Side-chain replacements in a nanobody against a Lachnospiraceae replication initiator protein

The target is the Replication initiator A N-terminal domain-containing protein from Lachnospiraceae.

Target sequence: MGLNYFYKHQAEQYSFIRIPKAMMTEDIFSSLSVEAKVLYGMLLDIMSNSQKDRWIDDKNRVFITYPINKIREDLGVSKGKAIECLQELEEIGLISKKHRGQGKPDFIYVKSFMVEPKVATNGF

Starting nanobody, numbered sequentially along the chain: EVQLVESGGGLVQAGGSLRLSCAASGRTFGLIKMGWFRQAPGKERTFVARIKWRSGDTYYADSVKGRFTISRDNAKNTVYLQMNSLKPEDTAIYYCAARVPGRDLTEVIYWGQGTQVTVSS

The predicted pose of the binder on its target:
């Protein structure tokens, strides 16, 4: 199969992983690796679209599972890098994990965010 | 959570040079930028320079542009301020600052205890 140009009259029917634009533009996210930003998009996708990896707790909060081996495979990264990406997201507060013990994937609560306008003073 | 320790201050004659260092320790993941501020006797603390941690982009106050250079060593979590062509008006306590994301995506600024720079005429 060859590659094609997009033409003016063609409908486009891709599925997307959506990464919030703020993650690419705002200084508060500048410490996140590209892989961690992509991972956040993957987590949002699971939250929205997965019937088998998405649950609701007693307080009506959504949580998901996403095993390290699947993260590694989906992102094409090492196991160590997959763990690092989750740590990056947890450290900044974009996820919260609940450990479940040996051999079980953690429960992951994905946090939504609103980036407040930055009060710019003297560049800091 | 983040501790900042400045060093390198002292007494220097006008026209001289001095190099300040600031080492960050503790929870240093997520550093957005590090920088330097200064406070002269009886004055408010004012911005001097900052460096964006991942990219290395720099920004300087007009009063020091061309004379001071900020740099960093990511491996050592250390920021530097090379101060050249020092003037008596550069006399101040110099404070290191680090901006880090908080847990709720607020931004938190940590401060060092400061190092004295005195420029004699």
């Amino acid at each position: 199969m060859g590659l094609n140009y997009f033409y003016k009259h063609q409908a486009e029917q891709y599925s997307f992983i959506r990464i919030p634009k703020a993650m690419m533009t705002e200084d508060i996210f500048s410490s996140l690796s590209v892989e961690a930003k992509v991972l956040y998009g993957m987590l949002l996708d699971i939250m929205s679209n997965s019937q088998k990896d998405r649950w609701i707790d007693d307080k009506n909060r959504v949580f998901i599972t996403y095993p390290i081996n699947k993260i590694r495979e989906d992102l094409g990264v090492s196991k160590g890098k997959a763990i690092e990406c989750l740590q990056e997201l947890e450290e900044i507060g974009l996820i919260s994990k609940k450990h479940r013990g040996q051999g079980k994937p953690d429960f992951i609560y994905v946090k939504s965010f609103m980036v407040e306008p930055k009060v710019a003073t003297n560049g800091f | 959570e983040v501790q900042l320790v400045e060093s390198g201050g002292g007494l220097v004659q006008a026209g001289g040079s001095l190099r300040l260092s600031c080492a960050a320790s503790g929870r240093t993941f997520g550093l957005i930028k590090m920088g330097w501020f200064r406070q002269a006797p009886g004055k408010e603390r004012t911005f001097v320079a900052r460096i964006k941690w991942r990219s290395g982009d720099t920004y300087y106050a007009d009063s020091v542009k061309g004379r001071f250079t900020i740099s960093r060593d990511n491996a050592k979590n250390t920021v530097y301020l090379q101060m050249n062509s020092l003037k008596p008006e550069d006399t101040a306590i110099y404070y290191c600052a680090a901006r880090v994301p908080g847990r709720d995506l607020t931004e938190v600024i940590y401060w060092g205890q400061g190092t004295q720079v005195t420029v004699s005429s």

All structures and binding effects here are inferred by computation, not observed in experiments.

Round 1 makes the replacement P101A in the binder's CDR3, and predicted affinity is far higher. Proline rests against target I28 and I92, which alanine only grazes, so the benefit probably arises nearby. Binder F29 now reaches target S31 and I92, and binder R103 gains a salt bridge to target E91, though binder F47 leaves target F124. Removing the rigid ring may let the loops settle more closely. This design becomes the incumbent.

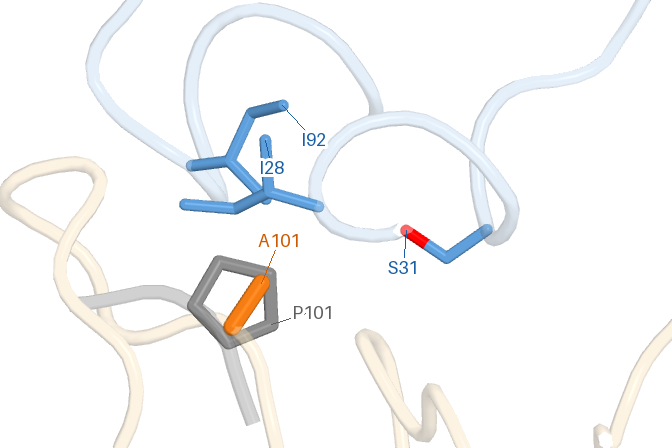
P101A beside target I28, S31 and I92, with the old side chain gray, the new one orange and target residues blue. In every panel, a dashed line is a polar contact in that particular model; the description keeps to bonds found in a majority of the models.

Round 2 combines F29S and G30S in CDR1 with R103P and V108E in CDR3, and scores below the incumbent. Both serines hydrogen-bond to target E91, but the phenylalanine's packing against target S31, E88, E91 and I92 is gone, as is the salt bridge from binder R103. Small polar groups may be a poor trade for that coverage, although the four effects cannot be separated.

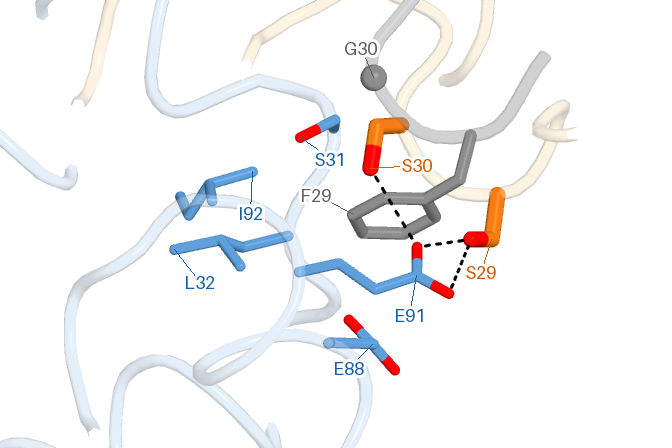
F29S and G30S with target S31, E88, E91 and I92.

Round 3 tries F29I, G30L and L31I in CDR1, along with R99K in CDR3. The result is a better predicted binder. Leucine 30 covers target S31, E88, E91 and I92, where glycine offered almost nothing, while isoleucine 29 lies against target Q87, E88 and E91. Two aliphatic side chains now share the surface one ring covered, which plausibly outweighs binder R103 losing its salt bridge. Lysine 99 keeps arginine's contacts with target F124 and no longer sits near the like-charged target K118. All four replacements carry forward.

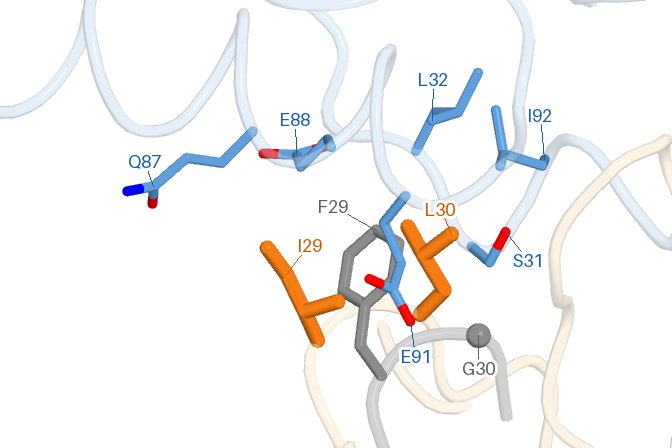
F29I and G30L with target S31, Q87, E88, E91 and I92.

In round 4, T106S in CDR3 leaves predicted affinity about the same. Either side chain only brushes target I28, so threonine's extra methyl seems to have little to do. The incumbent stays.

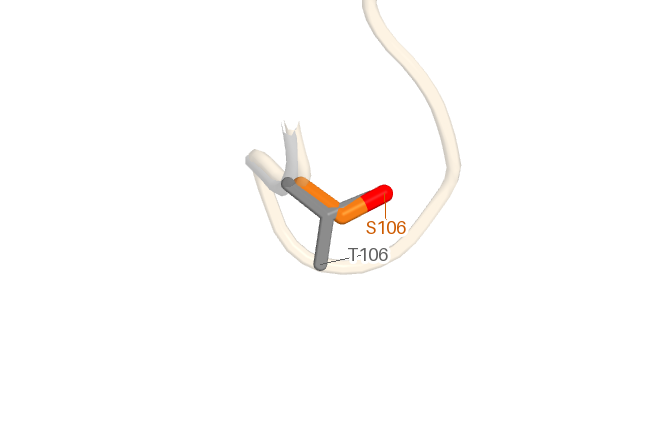
T106S, with no target residue close enough to draw.

Round 5 brings L30F, R54Y, D104E and E107L, and scores far below the incumbent. In CDR2, arginine 54 hydrogen-bonds to the backbone of target S31 and forms a salt bridge with target E88; tyrosine does neither, simply leaning on target S30 and S31. Phenylalanine 30 retains only target E91 from leucine's patch, and binder I29 loses its packing. The two CDR3 replacements preserve their contacts, making positions 30 and 54 the likelier causes.

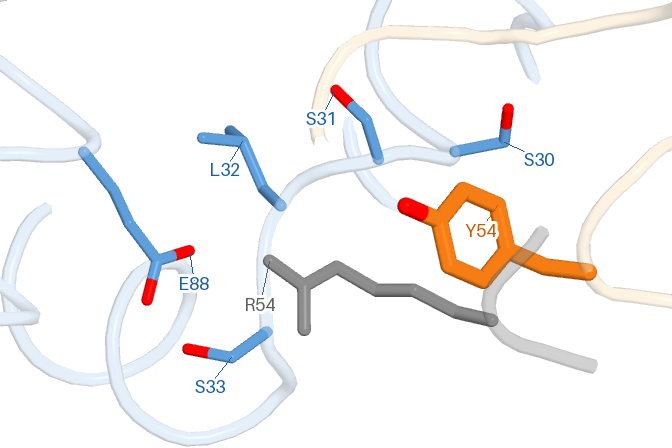
R54Y with target S30, S31, L32, S33 and E88.

With L30F, I31V and R103Y in round 6, predicted affinity is far lower. The ring at 30 reaches the same target residues as leucine, yet binder I29 loses target Q87 and E88, and binder R27 loses its salt bridge to target E91. Tyrosine 103 exchanges hydrogen bonds with the backbone of target E90 and E91 for packing on target I92 and G93, while position 31 remains marginal. A disturbed CDR1 is one plausible explanation.

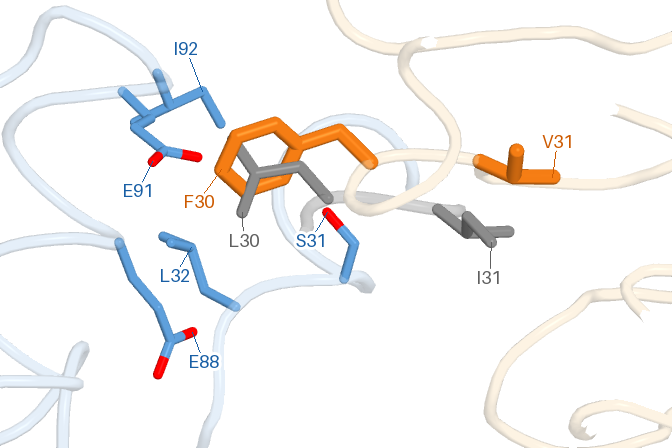
L30F and I31V with target S31, E88, E91 and I92.

Round 7, D57S in CDR2, scores about level with the incumbent and is not adopted. Neither residue makes a lasting contact with the target, and the negative charge here appears dispensable.

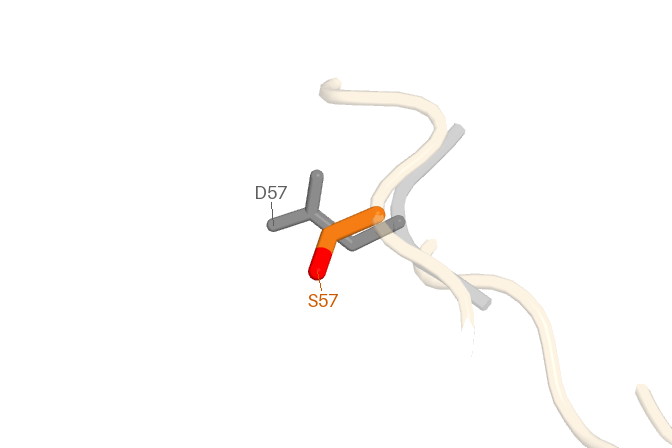
D57S, with no target residue near enough to appear.

Round 8 changes CDR3 through D104N, L105Y and I109R, giving a much poorer predicted binder. Leucine 105 sits among the hydrophobic target residues I28, F29, I92 and F113. Tyrosine reaches target M114 but loses both the packing and the backbone hydrogen bond with target I92, perhaps because it is too long for the site. Arginine 109 adds a hydrogen bond to target T121, but puts a charged residue against target F124. Either could be costly; asparagine 104 keeps the existing backbone bond.

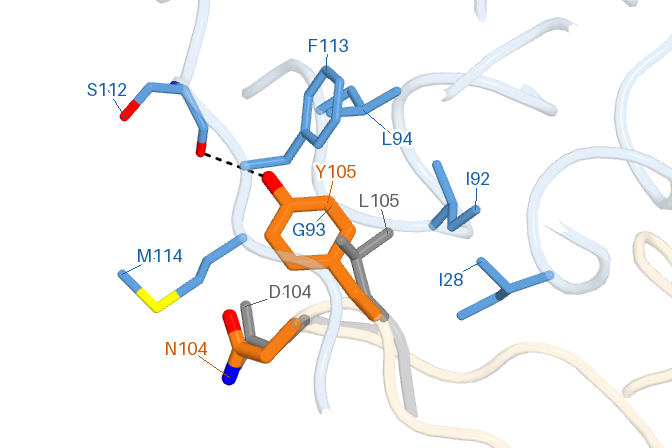
L105Y and D104N with target I28, I92, F113 and M114.

Round 9 makes L30I alone, and predicted affinity is much lower. Isoleucine holds target E91 and I92 but lets go of S31 and E88. Binder I29 also loses target Q87 and E88, and the salt bridge from binder R27 disappears. Since the two isomers are equally large and similarly hydrophobic, shape is the likely issue: branching next to the backbone seems to fit this spot badly.

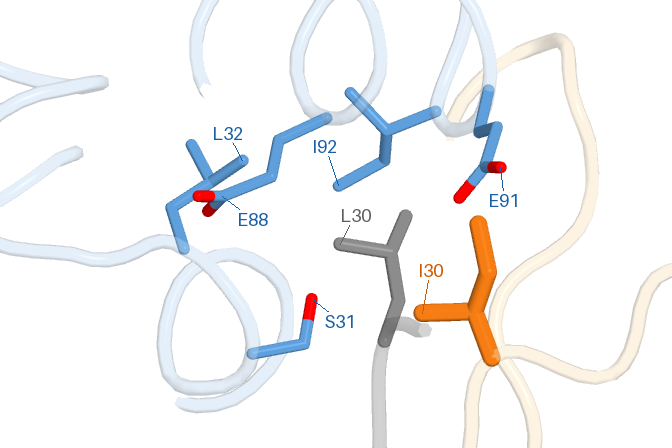
L30I with target S31, E88, E91 and I92.

The round 10 design, carrying G102K, R103W and I109P, scores far below the incumbent. Arginine 103's hydrogen bonds with target E90 and E91 vanish, and tryptophan lies instead on target I28, F29, F113 and V115, suggesting a rearranged CDR3. Proline 109 still touches target F124, but binder K99 loses its hydrogen bond to that residue's backbone. Removing a glycine and adding a proline both restrict a loop, and the new hydrophobic contacts apparently do not compensate.

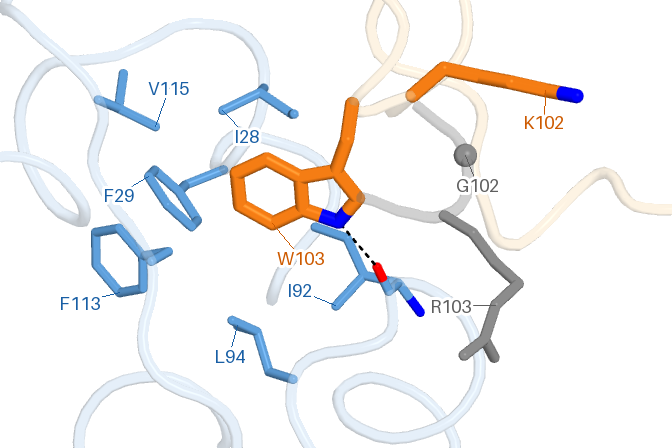
R103W and G102K with target I28, F29, F113 and V115, the old binder overlaid on the new pose.

Round 11 introduces K52Q in CDR2 plus R103E and V108T in CDR3, and predicted affinity is higher. Glutamine 52 hydrogen-bonds to target D27 in place of lysine's salt bridge. Glutamate 103 keeps the backbone bond to target E91 but drops the one to E90, and position 108 remains without a steady partner. These contacts do not explain the gain, and no single replacement can be credited. All three enter the incumbent.

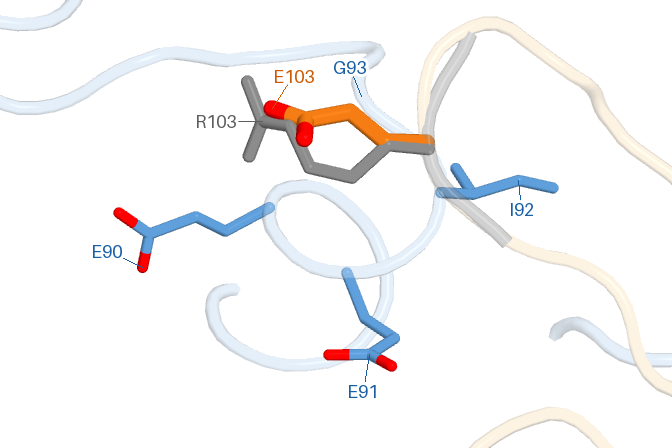
R103E with target E90, E91, I92 and G93.

Round 12 takes L30F by itself, which makes a far poorer predicted binder. Phenylalanine still touches all of leucine's partners, but binder I29 comes off target E88 and E91, and binder R27 loses its salt bridge. The bulkier ring probably holds its CDR1 neighbours away from the target helix. This replacement could also account for much of the decline in rounds 5 and 6.

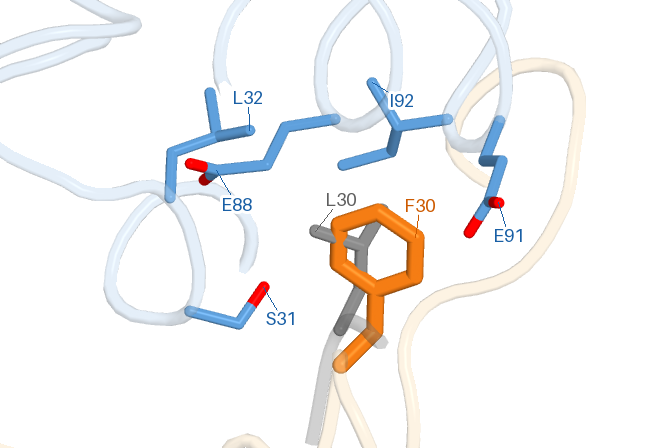
L30F with target S31, E88, E91 and I92.

For D104N in round 13, predicted affinity is essentially unchanged, and the incumbent stands. This position hydrogen-bonds to target I92 backbone to backbone, which asparagine can do as well as aspartate. That points toward L105Y or I109R as the trouble in round 8.

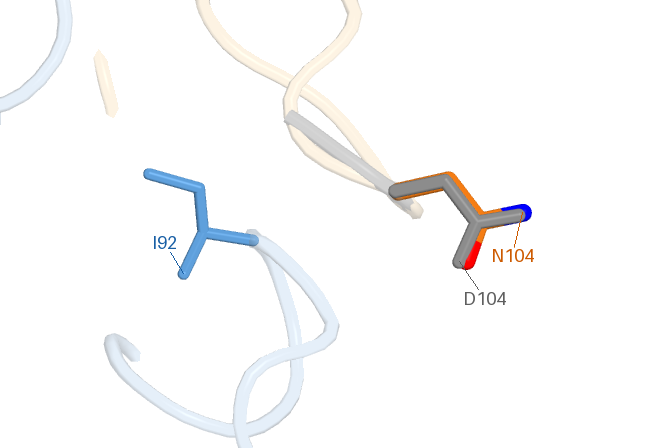
D104N beside target I92.

Round 14 combines I32L, R50L, R54M and E107D, and scores far below the incumbent. The complex cannot be modelled with confidence, so the new contacts are unknown. In the incumbent, binder I32 and E107 lie against target I28, R50 hydrogen-bonds to the backbone of target G123, and R54 engages target S31 and E88. Leucine and methionine cannot reproduce the arginines' polar bonds, a possible but unisolated cause.

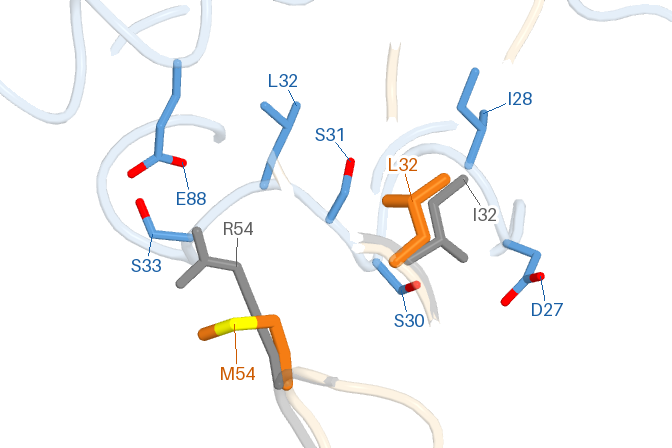
R54M and I32L overlaid on the earlier design's pose, with target D27, I28, S31 and E88.

Round 15 restores arginine through K99R and scores on a par with the incumbent, so lysine stays. Both long, basic side chains lie against target F124 and hydrogen-bond to its backbone. Their equivalence suggests that the round 3 gain comes mainly from the CDR1 replacements.

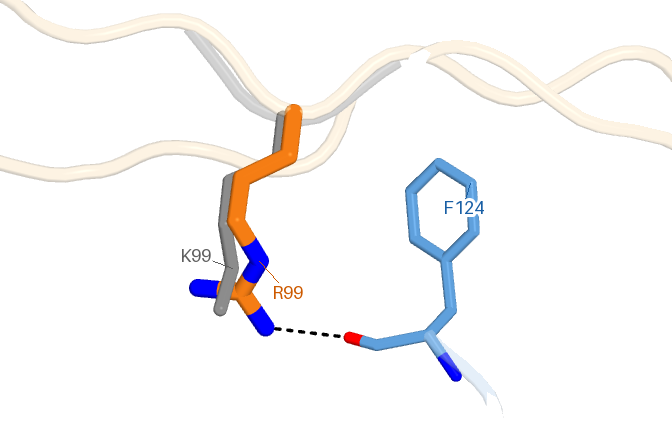
K99R beside target F124.

In round 16, L105I makes no appreciable difference to predicted affinity and is not kept. Isoleucine retains target I28, F29 and F113, and meets target I92 through a backbone hydrogen bond instead of packing. Unlike position 30, this site seems to accept either isomer.

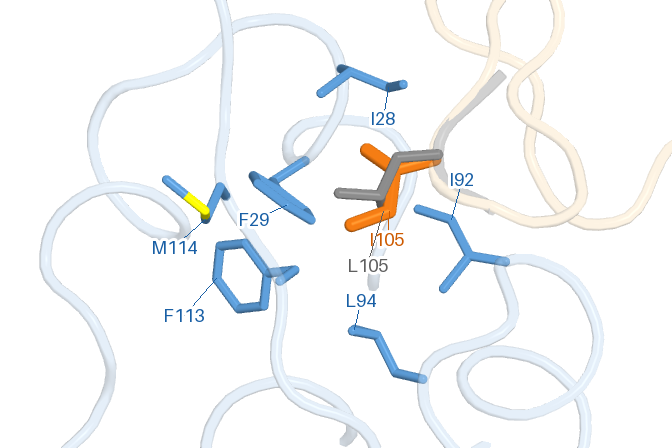
L105I with target I28, F29, I92 and F113.

Round 17 joins R27A, I29L and I31L to L105I, yielding a poorer predicted binder. Alanine 27 cannot form the salt bridge to target E91, leucine 29 no longer rests on target E88 and E91, and binder L30 slips off target S31. Position 31 stays peripheral. Because L105I is neutral alone, the loosened CDR1 is the likely cause.

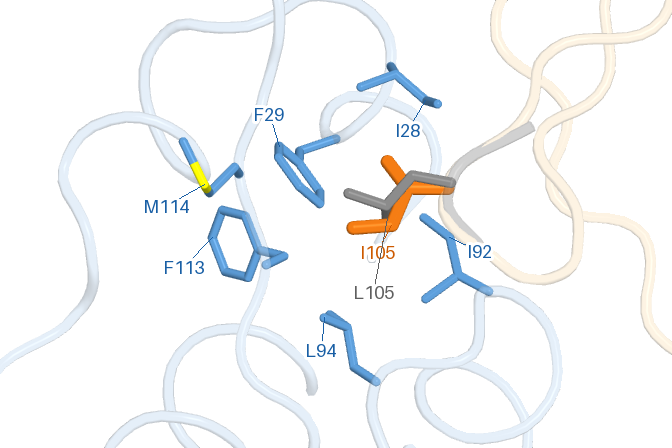
L105I with target I28, F29, I92, F113 and M114.

The best design overall is the round 11 incumbent, which carries F29I, G30L, L31I, K52Q, R99K, P101A, R103E and V108T. Its interface is confidently modelled, and its predicted affinity is far higher than the starting nanobody's.

Final sequence: EVQLVESGGGLVQAGGSLRLSCAASGRTILIIKMGWFRQAPGKERTFVARIQWRSGDTYYADSVKGRFTISRDNAKNTVYLQMNSLKPEDTAIYYCAAKVAGEDLTETIYWGQGTQVTVSS

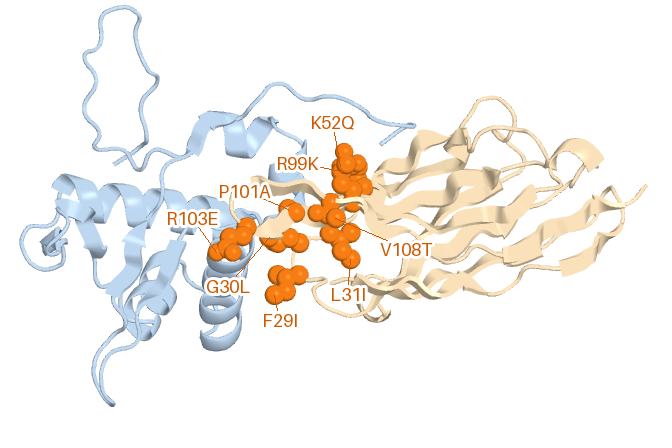
The final complex, with the target pale blue, the binder pale orange and side chains that differ from the start as orange spheres.

Against this target, the predictions favor a closely fitted CDR1 over target S31, E88, E91 and I92. That means leucine at binder position 30, rather than isoleucine or phenylalanine, supported by I29 and the salt bridge from R27. In CDR3 they favor alanine over proline at 101, and leucine or isoleucine at 105 for the hydrophobic patch around target I28, F29 and F113. Binder positions 103 and 104 attach through their backbones, and neither needs its original charge.

The favored designs also surround target F124 with binder F37, R50, A97, I109 and either lysine or arginine at 99. They keep R54 for target S31 and E88, and offer target D27 polar partners at binder positions 33 and 52, though these roles are not tested singly. Serine is tolerated at binder positions 57 and 106. Large aromatics at 54, 103 or 105, and removal of the arginines at 27, 50 or 54, appear only in combinations with lower predicted affinity. The clearest thing to avoid is a side chain at 30 that pulls its CDR1 neighbours off the target.